Binder mutations against a bacterial DUF4440 domain-containing protein

The binder covers a surface of this bacterial DUF4440 domain-containing protein that runs from a helix with charged and polar side chains, across neighbouring loops, to a largely hydrophobic patch on the strands. It is an 86-residue minibinder that meets this surface with its second and fourth helices.

Target sequence: MVSGRLDINAERARLLQRDAEWALAASEGRDLERILSFWTDDAVVLPPALPAIVGKAALRKYVESSLQIPGFRITWSSHEAVFSPDGQFAYLLGNNVVTMNGPDGVPVTAKGRAVTVWRRGADGEWRCAVDIWNAEPSA

Starting binder: GLKEAVRLYRRKLNKPVFDELFEPLKAAVERRFGIPLAEDVTLDELAAKLDEDQLEEAEIFVGIVGSMFLREQRKAERRRRGRRRR

Here is the predicted structure of the unmutated complex.
């Protein structure tokens, strides 16, 4: 092997690209298995005002439920990645936007702040192990 | 569960806003699970028609929609207060 050490700059680029691919898949809302594939099997997801969602079976119900909401769409982007010294964990800071039809049928939008914690798998693939977001403070 | 989640938002939302939550729930149940529902179905009757996994999905739906509606209601209340104090 020419290099046996992890290149953090390369992993940063890879992780940010993977997060962007996830956001695209989620915003399209058509490929459930691909959307779910970005979480670890035992992921913990902490949406606002809901109990923790743990593991892929519960996450499937969560994603399927969200896709039934009239006008539902989610997008996000991450702007910062911070790596553990050994490069096996990272957290991303980002923002999301959730849109759905409001009570009068007119679309409403909620902006959120997100932290995702990612683990590099034995296969070299980054998967999200913890996913938490809150609504941005009102202006 | 589903009934507890719906009752929570019945308490937290103004009545007109809450009424706009229950209709999309019925539509989602009919479409997602293929279960026909009477126009005047009650929450108890609706819940009785769902199995355990379906109840969990419906509860999540209510949580997502309810929390967004509550957020919008609170945002409108803050704007009203801000105008009054400025």
């Amino acid at each position: 092997m020419v290099s046996g050490r992890l290149d953090i700059n390369a992993e940063r680029a890879r992780l940010l690209q993977r997060d962007a691919e996830w956001a695209l898949a989620a915003s399209e809302g058509r490929d459930l298995e691909r959307i779910l594939s970005f979480w670890t099997d035992d992921a913990v997801v902490l949406p606002p005002a809901l109990p923790a969602i743990v593991g892929k079976a519960a996450l499937r119900k969560y994603v399927e439920s969200s896709l039934q909401i009239p006008g539902f769409r989610i997008t996000w982007s991450s702007h910062e990645a911070v790596f553990s010294p050994d490069g096996q964990f990272a957290y991303l800071l980002g923002n999301n936007v959730v849109t759905m039809n409001g009570p009068d049928g007119v679309p409403v939008t909620a902006k959120g702040r997100a932290v995702t914690v990612w683990r590099r798998g034995a296969d070299g693939e980054w998967r999200c192990a913890v996913d938490i977001w809150n609504a941005e403070p009102s202006a | 569960g589903l009934k507890e989640a719906v009752r929570l938002y019945r308490r937290k939302l103004n009545k007109p806003v809450f009424d706009e939550l229950f209709e999309p729930l019925k539509a989602a149940v009919e479409r997602r699970f293929g279960i026909p529902l009477a126009e005047d179905v009650t929450l108890d009757e609706l819940a009785a028609k769902l199995d355990e996994d379906q109840l969990e999905e419906a509860e999540i739906f209510v949580g997502i929609v309810g929390s967004m509606f509550l957020r919008e209601q609170r945002k409108a209340e803050r704007r009203r207060r801000g105008r009054r104090r400025r």

All structures and binding outcomes here come from computation, not measurement. Every mutation is in the binder, and each mutant is compared with the baseline, the best design up to that point.

1. P24->L, in the second helix, gives a large predicted loss. The proline rests against target P70, whereas the mutant has no reliable pose. Leucine is also nonpolar and usually suits a helix, so the contacts do not explain the result.

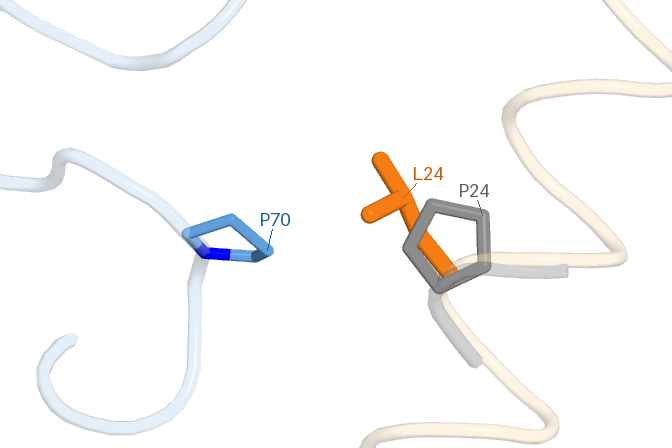
P24->L overlaid on the baseline pose near target P70, with the old side chain gray, the new one orange and target residues blue. Each close-up shows one of several predicted models, with close polar atoms joined by dashes; the discussion ignores those that don't recur across predictions.

2. With R32->M, also in the second helix, predicted affinity decreases sharply. The arginine lies against target E64 and Q68 and forms a salt bridge with E64. Methionine is long but uncharged, which may be why no dependable pose emerges.

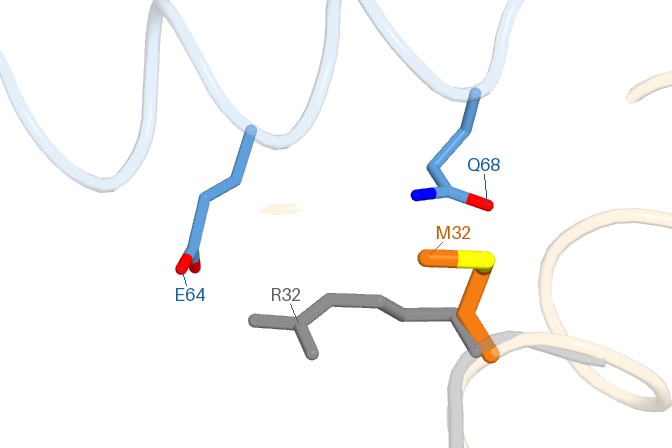
R32->M overlaid on the baseline pose, with target E64 and Q68.

3. M68->F, in the fourth helix, is predicted to diminish binding greatly. The methionine nestles among target V98, M100, V108 and A110 on the strands. The mutant cannot be placed with confidence, perhaps because a rigid ring fits this patch less readily than a flexible chain.

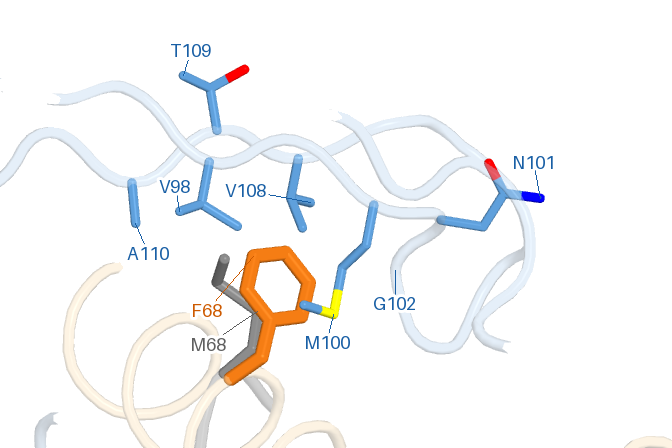
M68->F overlaid on the baseline pose, with target V98, M100, V108 and A110.

4. R32->Q brings a large predicted loss, and its pose is uncertain. Glutamine can form hydrogen bonds but cannot replace the salt bridge to target E64, suggesting that polarity alone is insufficient here.

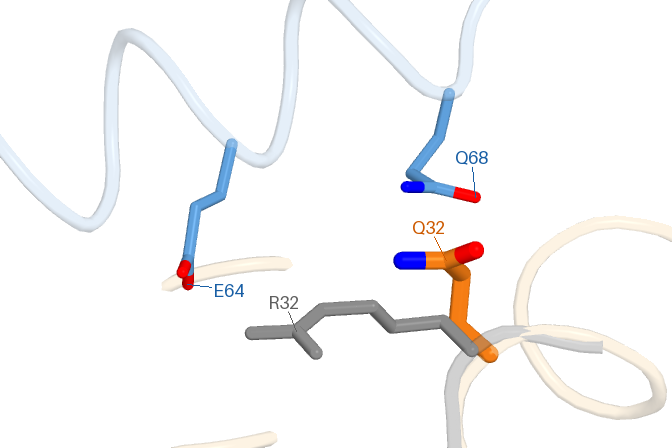
R32->Q overlaid on the baseline pose beside target E64 and Q68.

5. Predicted affinity decreases with R32->D. The aspartate still touches target Q68 but loses E64, consistent with a need for positive charge. The contacts do not show why this charge reversal costs less than the neutral replacements.

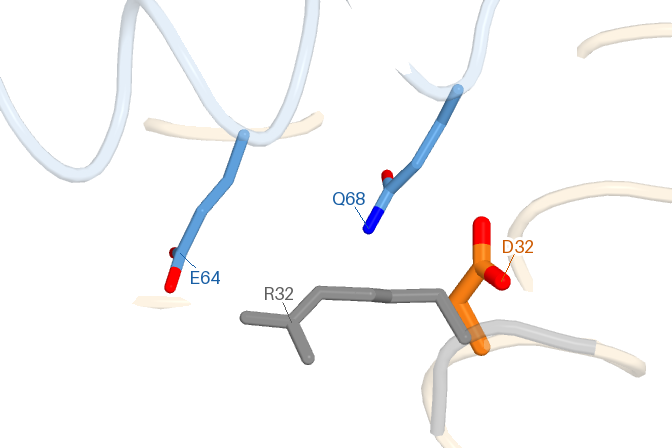
R32->D with target E64 and Q68.

6. R32->Y and F69->T together are predicted to diminish binding severely, leaving no trustworthy pose. The pair removes both the charge facing target E64 and the fourth-helix ring that sits on target G102 and P103. Their separate effects cannot be told apart.

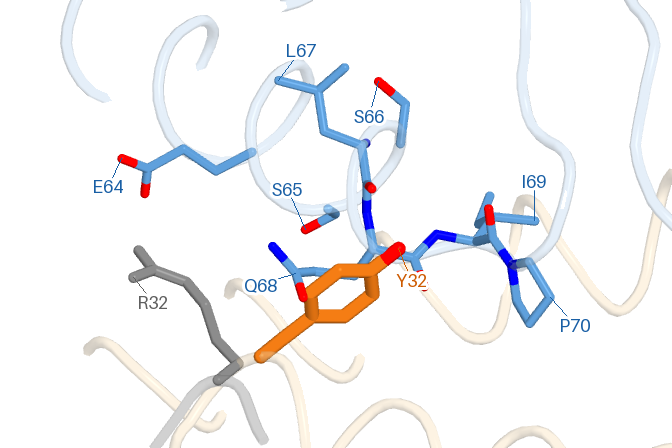
R32->Y overlaid on the baseline pose, with target residues E64 through P70.

7. D53->S, in the fourth helix, produces a predicted loss. Packing and a salt bridge with target K61 give way to a hydrogen bond, probably a poorer match for a charged lysine. A new contact between binder M68 and target T109 does not compensate.

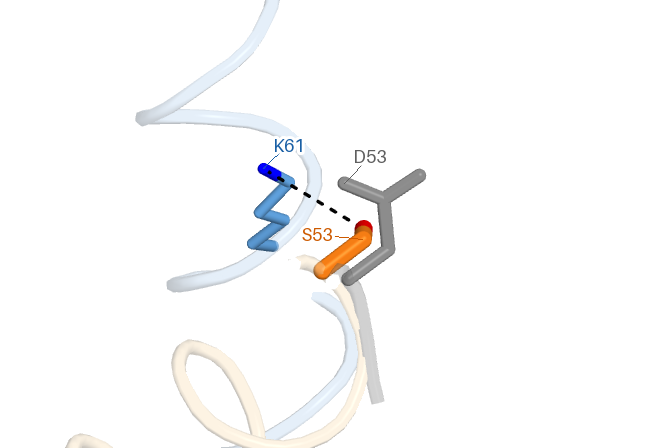
D53->S with target K61.

8. E20->R, in the second helix, is predicted to boost binding. Both side chains lie against target P103, but arginine also donates a hydrogen bond to its backbone, and binder E57 gains packing on target S65. Replacing a negative charge with a positive one may also suit this loop, which carries target D104. R20 enters the baseline.

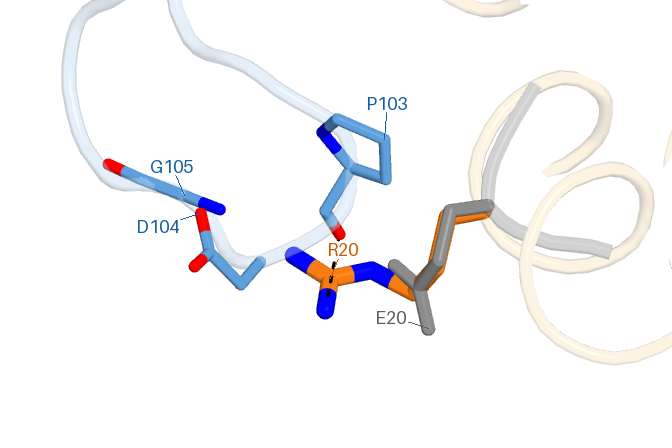
E20->R with target P103, D104 and G105.

9. With I64->Q, in the fourth helix, predicted affinity increases. Isoleucine packs against target Y62, S66 and I69; glutamine keeps Y62 and I69 and hydrogen-bonds to S65 and S66, so an amide seems to suit this partly polar site. Among the binder's other residues, F61 takes over the contacts of E57 with target S65, E57 no longer sits near the like-charged target E64, and M68 reaches target G102. Q64 is carried forward.

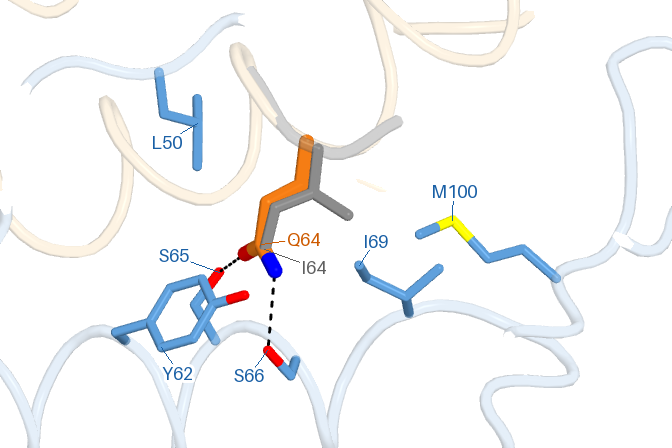
I64->Q with target Y62, S65, S66 and I69.

10. I60->L and R85->P, both in the fourth helix, leave predicted affinity essentially unchanged. Leucine covers target K61 and Y62 as isoleucine does, and position 85 has no lasting target contact before or after. Nearby contacts rearrange without apparent benefit, and neither mutation is kept.

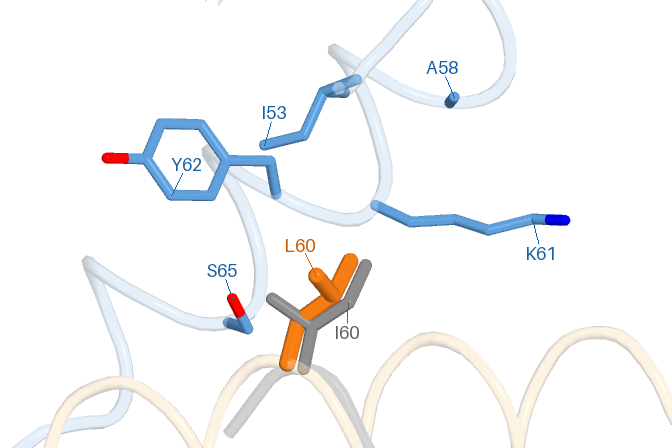
I60->L with target I53, A58, K61, Y62 and S65.

11. F69->Q results in a large predicted loss. The phenylalanine lies on target G102 and P103, while glutamine finds no steady partner, and binder M68 also leaves G102. A broad nonpolar ring probably suits this glycine-proline surface better than an amide does.

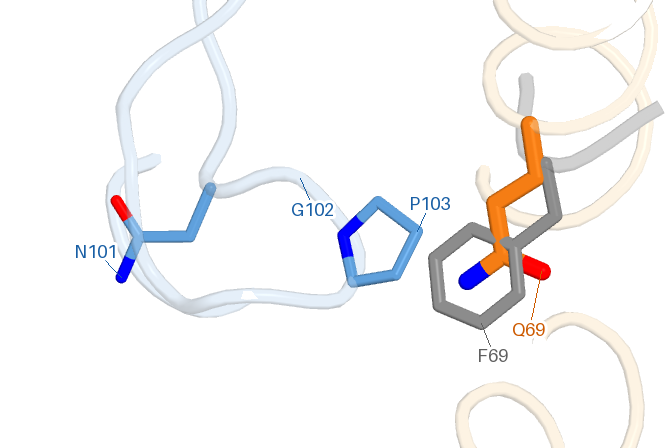
F69->Q with target N101, G102 and P103.

12. For R31->L, in the second helix, predicted affinity decreases steeply. The arginine hydrogen-bonds to both the side chain and backbone of target Q68. Leucine's side chain can do neither and makes no stable contact. The binder shifts on the target, suggesting that R31 helps hold it in place.

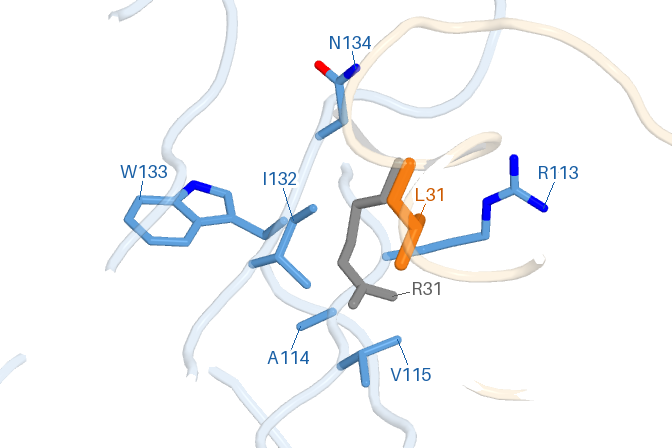
R31->L, with the old binder overlaid on the new pose near target R113, A114, V115, I132, W133 and N134.

13. Combining P24->L with I60->L yields a predicted gain. L24 touches target P70 as the proline does, while L60 keeps target K61 and Y62 and adds I53. Binder Q64 gains packing on target S66, and binder M68 trades target G102 for A110. The contrast with mutant 1 suggests that L24 depends on its background, which now includes R20, L60 and Q64. Both leucines join the baseline.

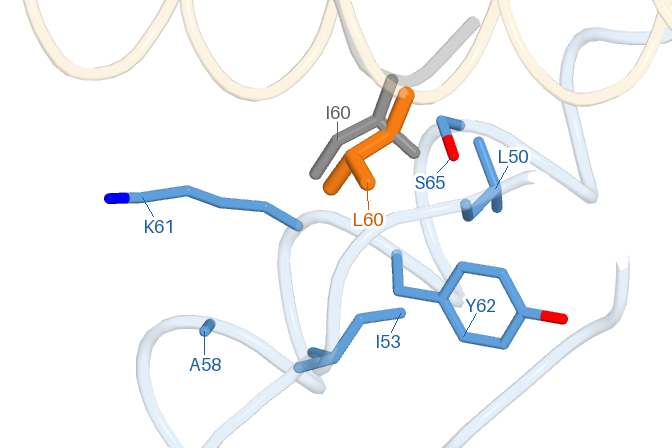
I60->L with target L50, I53, A58, K61, Y62 and S65.

14. The reversion L60->I makes no appreciable difference to predicted binding. Isoleucine holds target K61 and Y62 and exchanges I53 for S65. Either side chain apparently serves, which points to L24 as the main source of the preceding gain, possibly through better helix geometry. The baseline keeps L60.

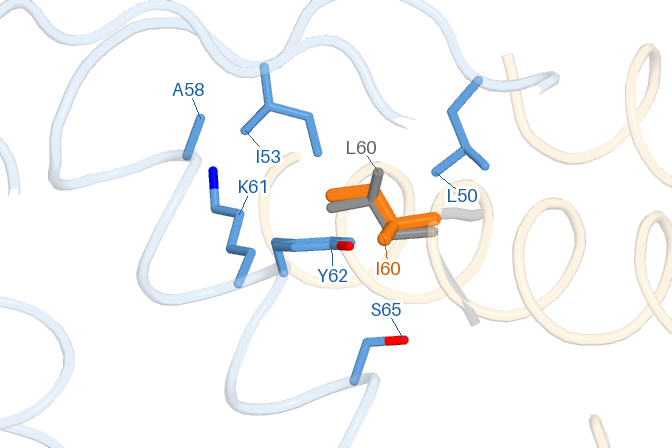
L60->I with target I53, K61, Y62 and S65.

15. G63->M, in the fourth helix, is neutral for predicted affinity. Glycine only grazes target L50, whereas methionine packs against it, as binder Q64 now does too. However, binder L24 loses target P70 and binder L60 loses target I53, so gains and losses may cancel. G63 stays.

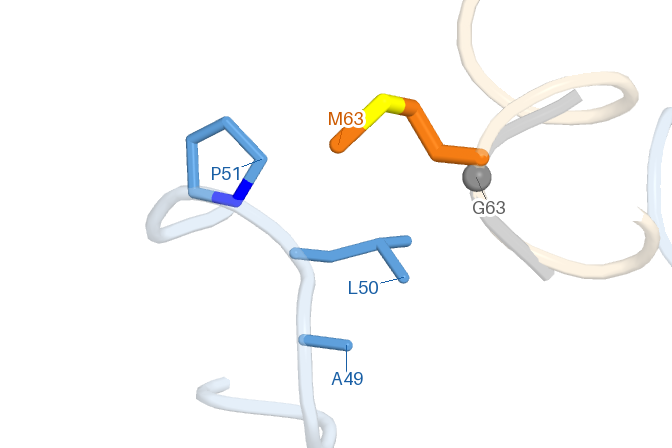
G63->M with target A49, L50 and P51.

16. L60->K is predicted to diminish binding substantially. Leucine sits against target I53, K61 and Y62, but the mutant has no well-defined pose. A positive charge is probably unwelcome among these nonpolar groups and beside the target's own lysine.

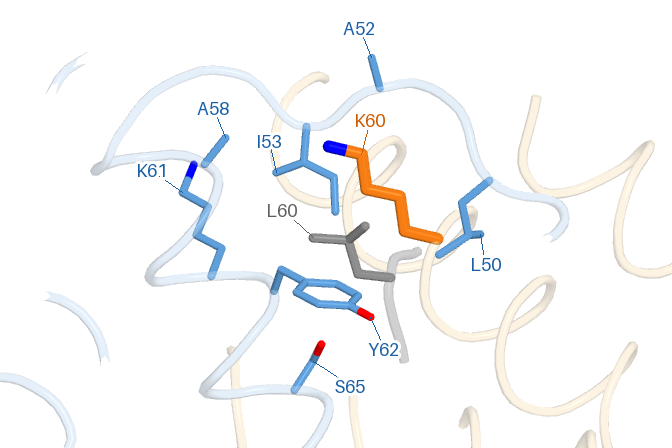
L60->K overlaid on the baseline pose, with target I53, K61 and Y62.

17. With R20->K, predicted affinity holds about level. Both residues pack on target P103, and the arginine's earlier backbone hydrogen bond is already absent in this baseline. Positive charge, or simply removal of the glutamate, may therefore matter more than that bond. R20 is retained.

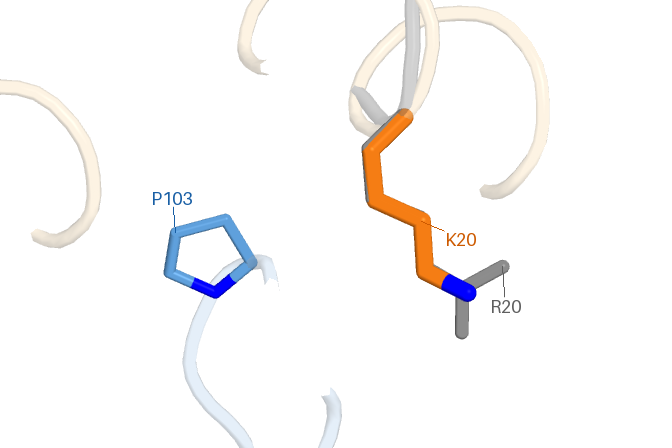
R20->K with target P103.

The best design overall is mutant 13, which carries E20->R, P24->L, I60->L and I64->Q. It shows a large predicted gain over the start and has a confidently modelled interface.

Final binder: GLKEAVRLYRRKLNKPVFDRLFELLKAAVERRFGIPLAEDVTLDELAAKLDEDQLEEAELFVGQVGSMFLREQRKAERRRRGRRRR

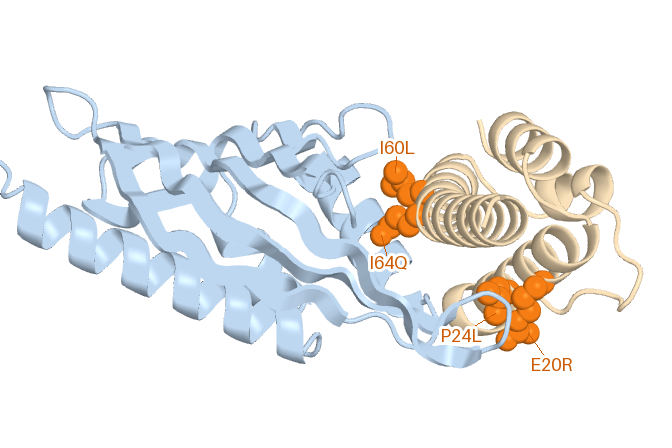
The final complex, with the target pale blue, the binder pale orange and side chains that differ from the start as orange spheres.

Along the target's helix, the predictions favor complementary charges and hydrogen bonds: binder R32 against target E64, binder R31 against target Q68, and binder D53 against target K61, which binder E56 also pairs with. They prefer glutamine to isoleucine at binder position 64, beside target S65 and S66, and accept leucine or isoleucine at position 60, over target Y62.

On the strands and loops, they favor flexible M68 on the patch around target M100 and V108, aromatic F69 on target G102 and P103, and arginine or lysine at binder position 20 beside that loop. Binder L24, next to target P70, is favored only with R20 and Q64 in place, among the backgrounds tried.

In the binder, the predictions argue against losing the charge at 31, 32 or 53, and against lysine at 60, phenylalanine at 68 and glutamine at 69. Extra bulk at 63 brings no predicted benefit.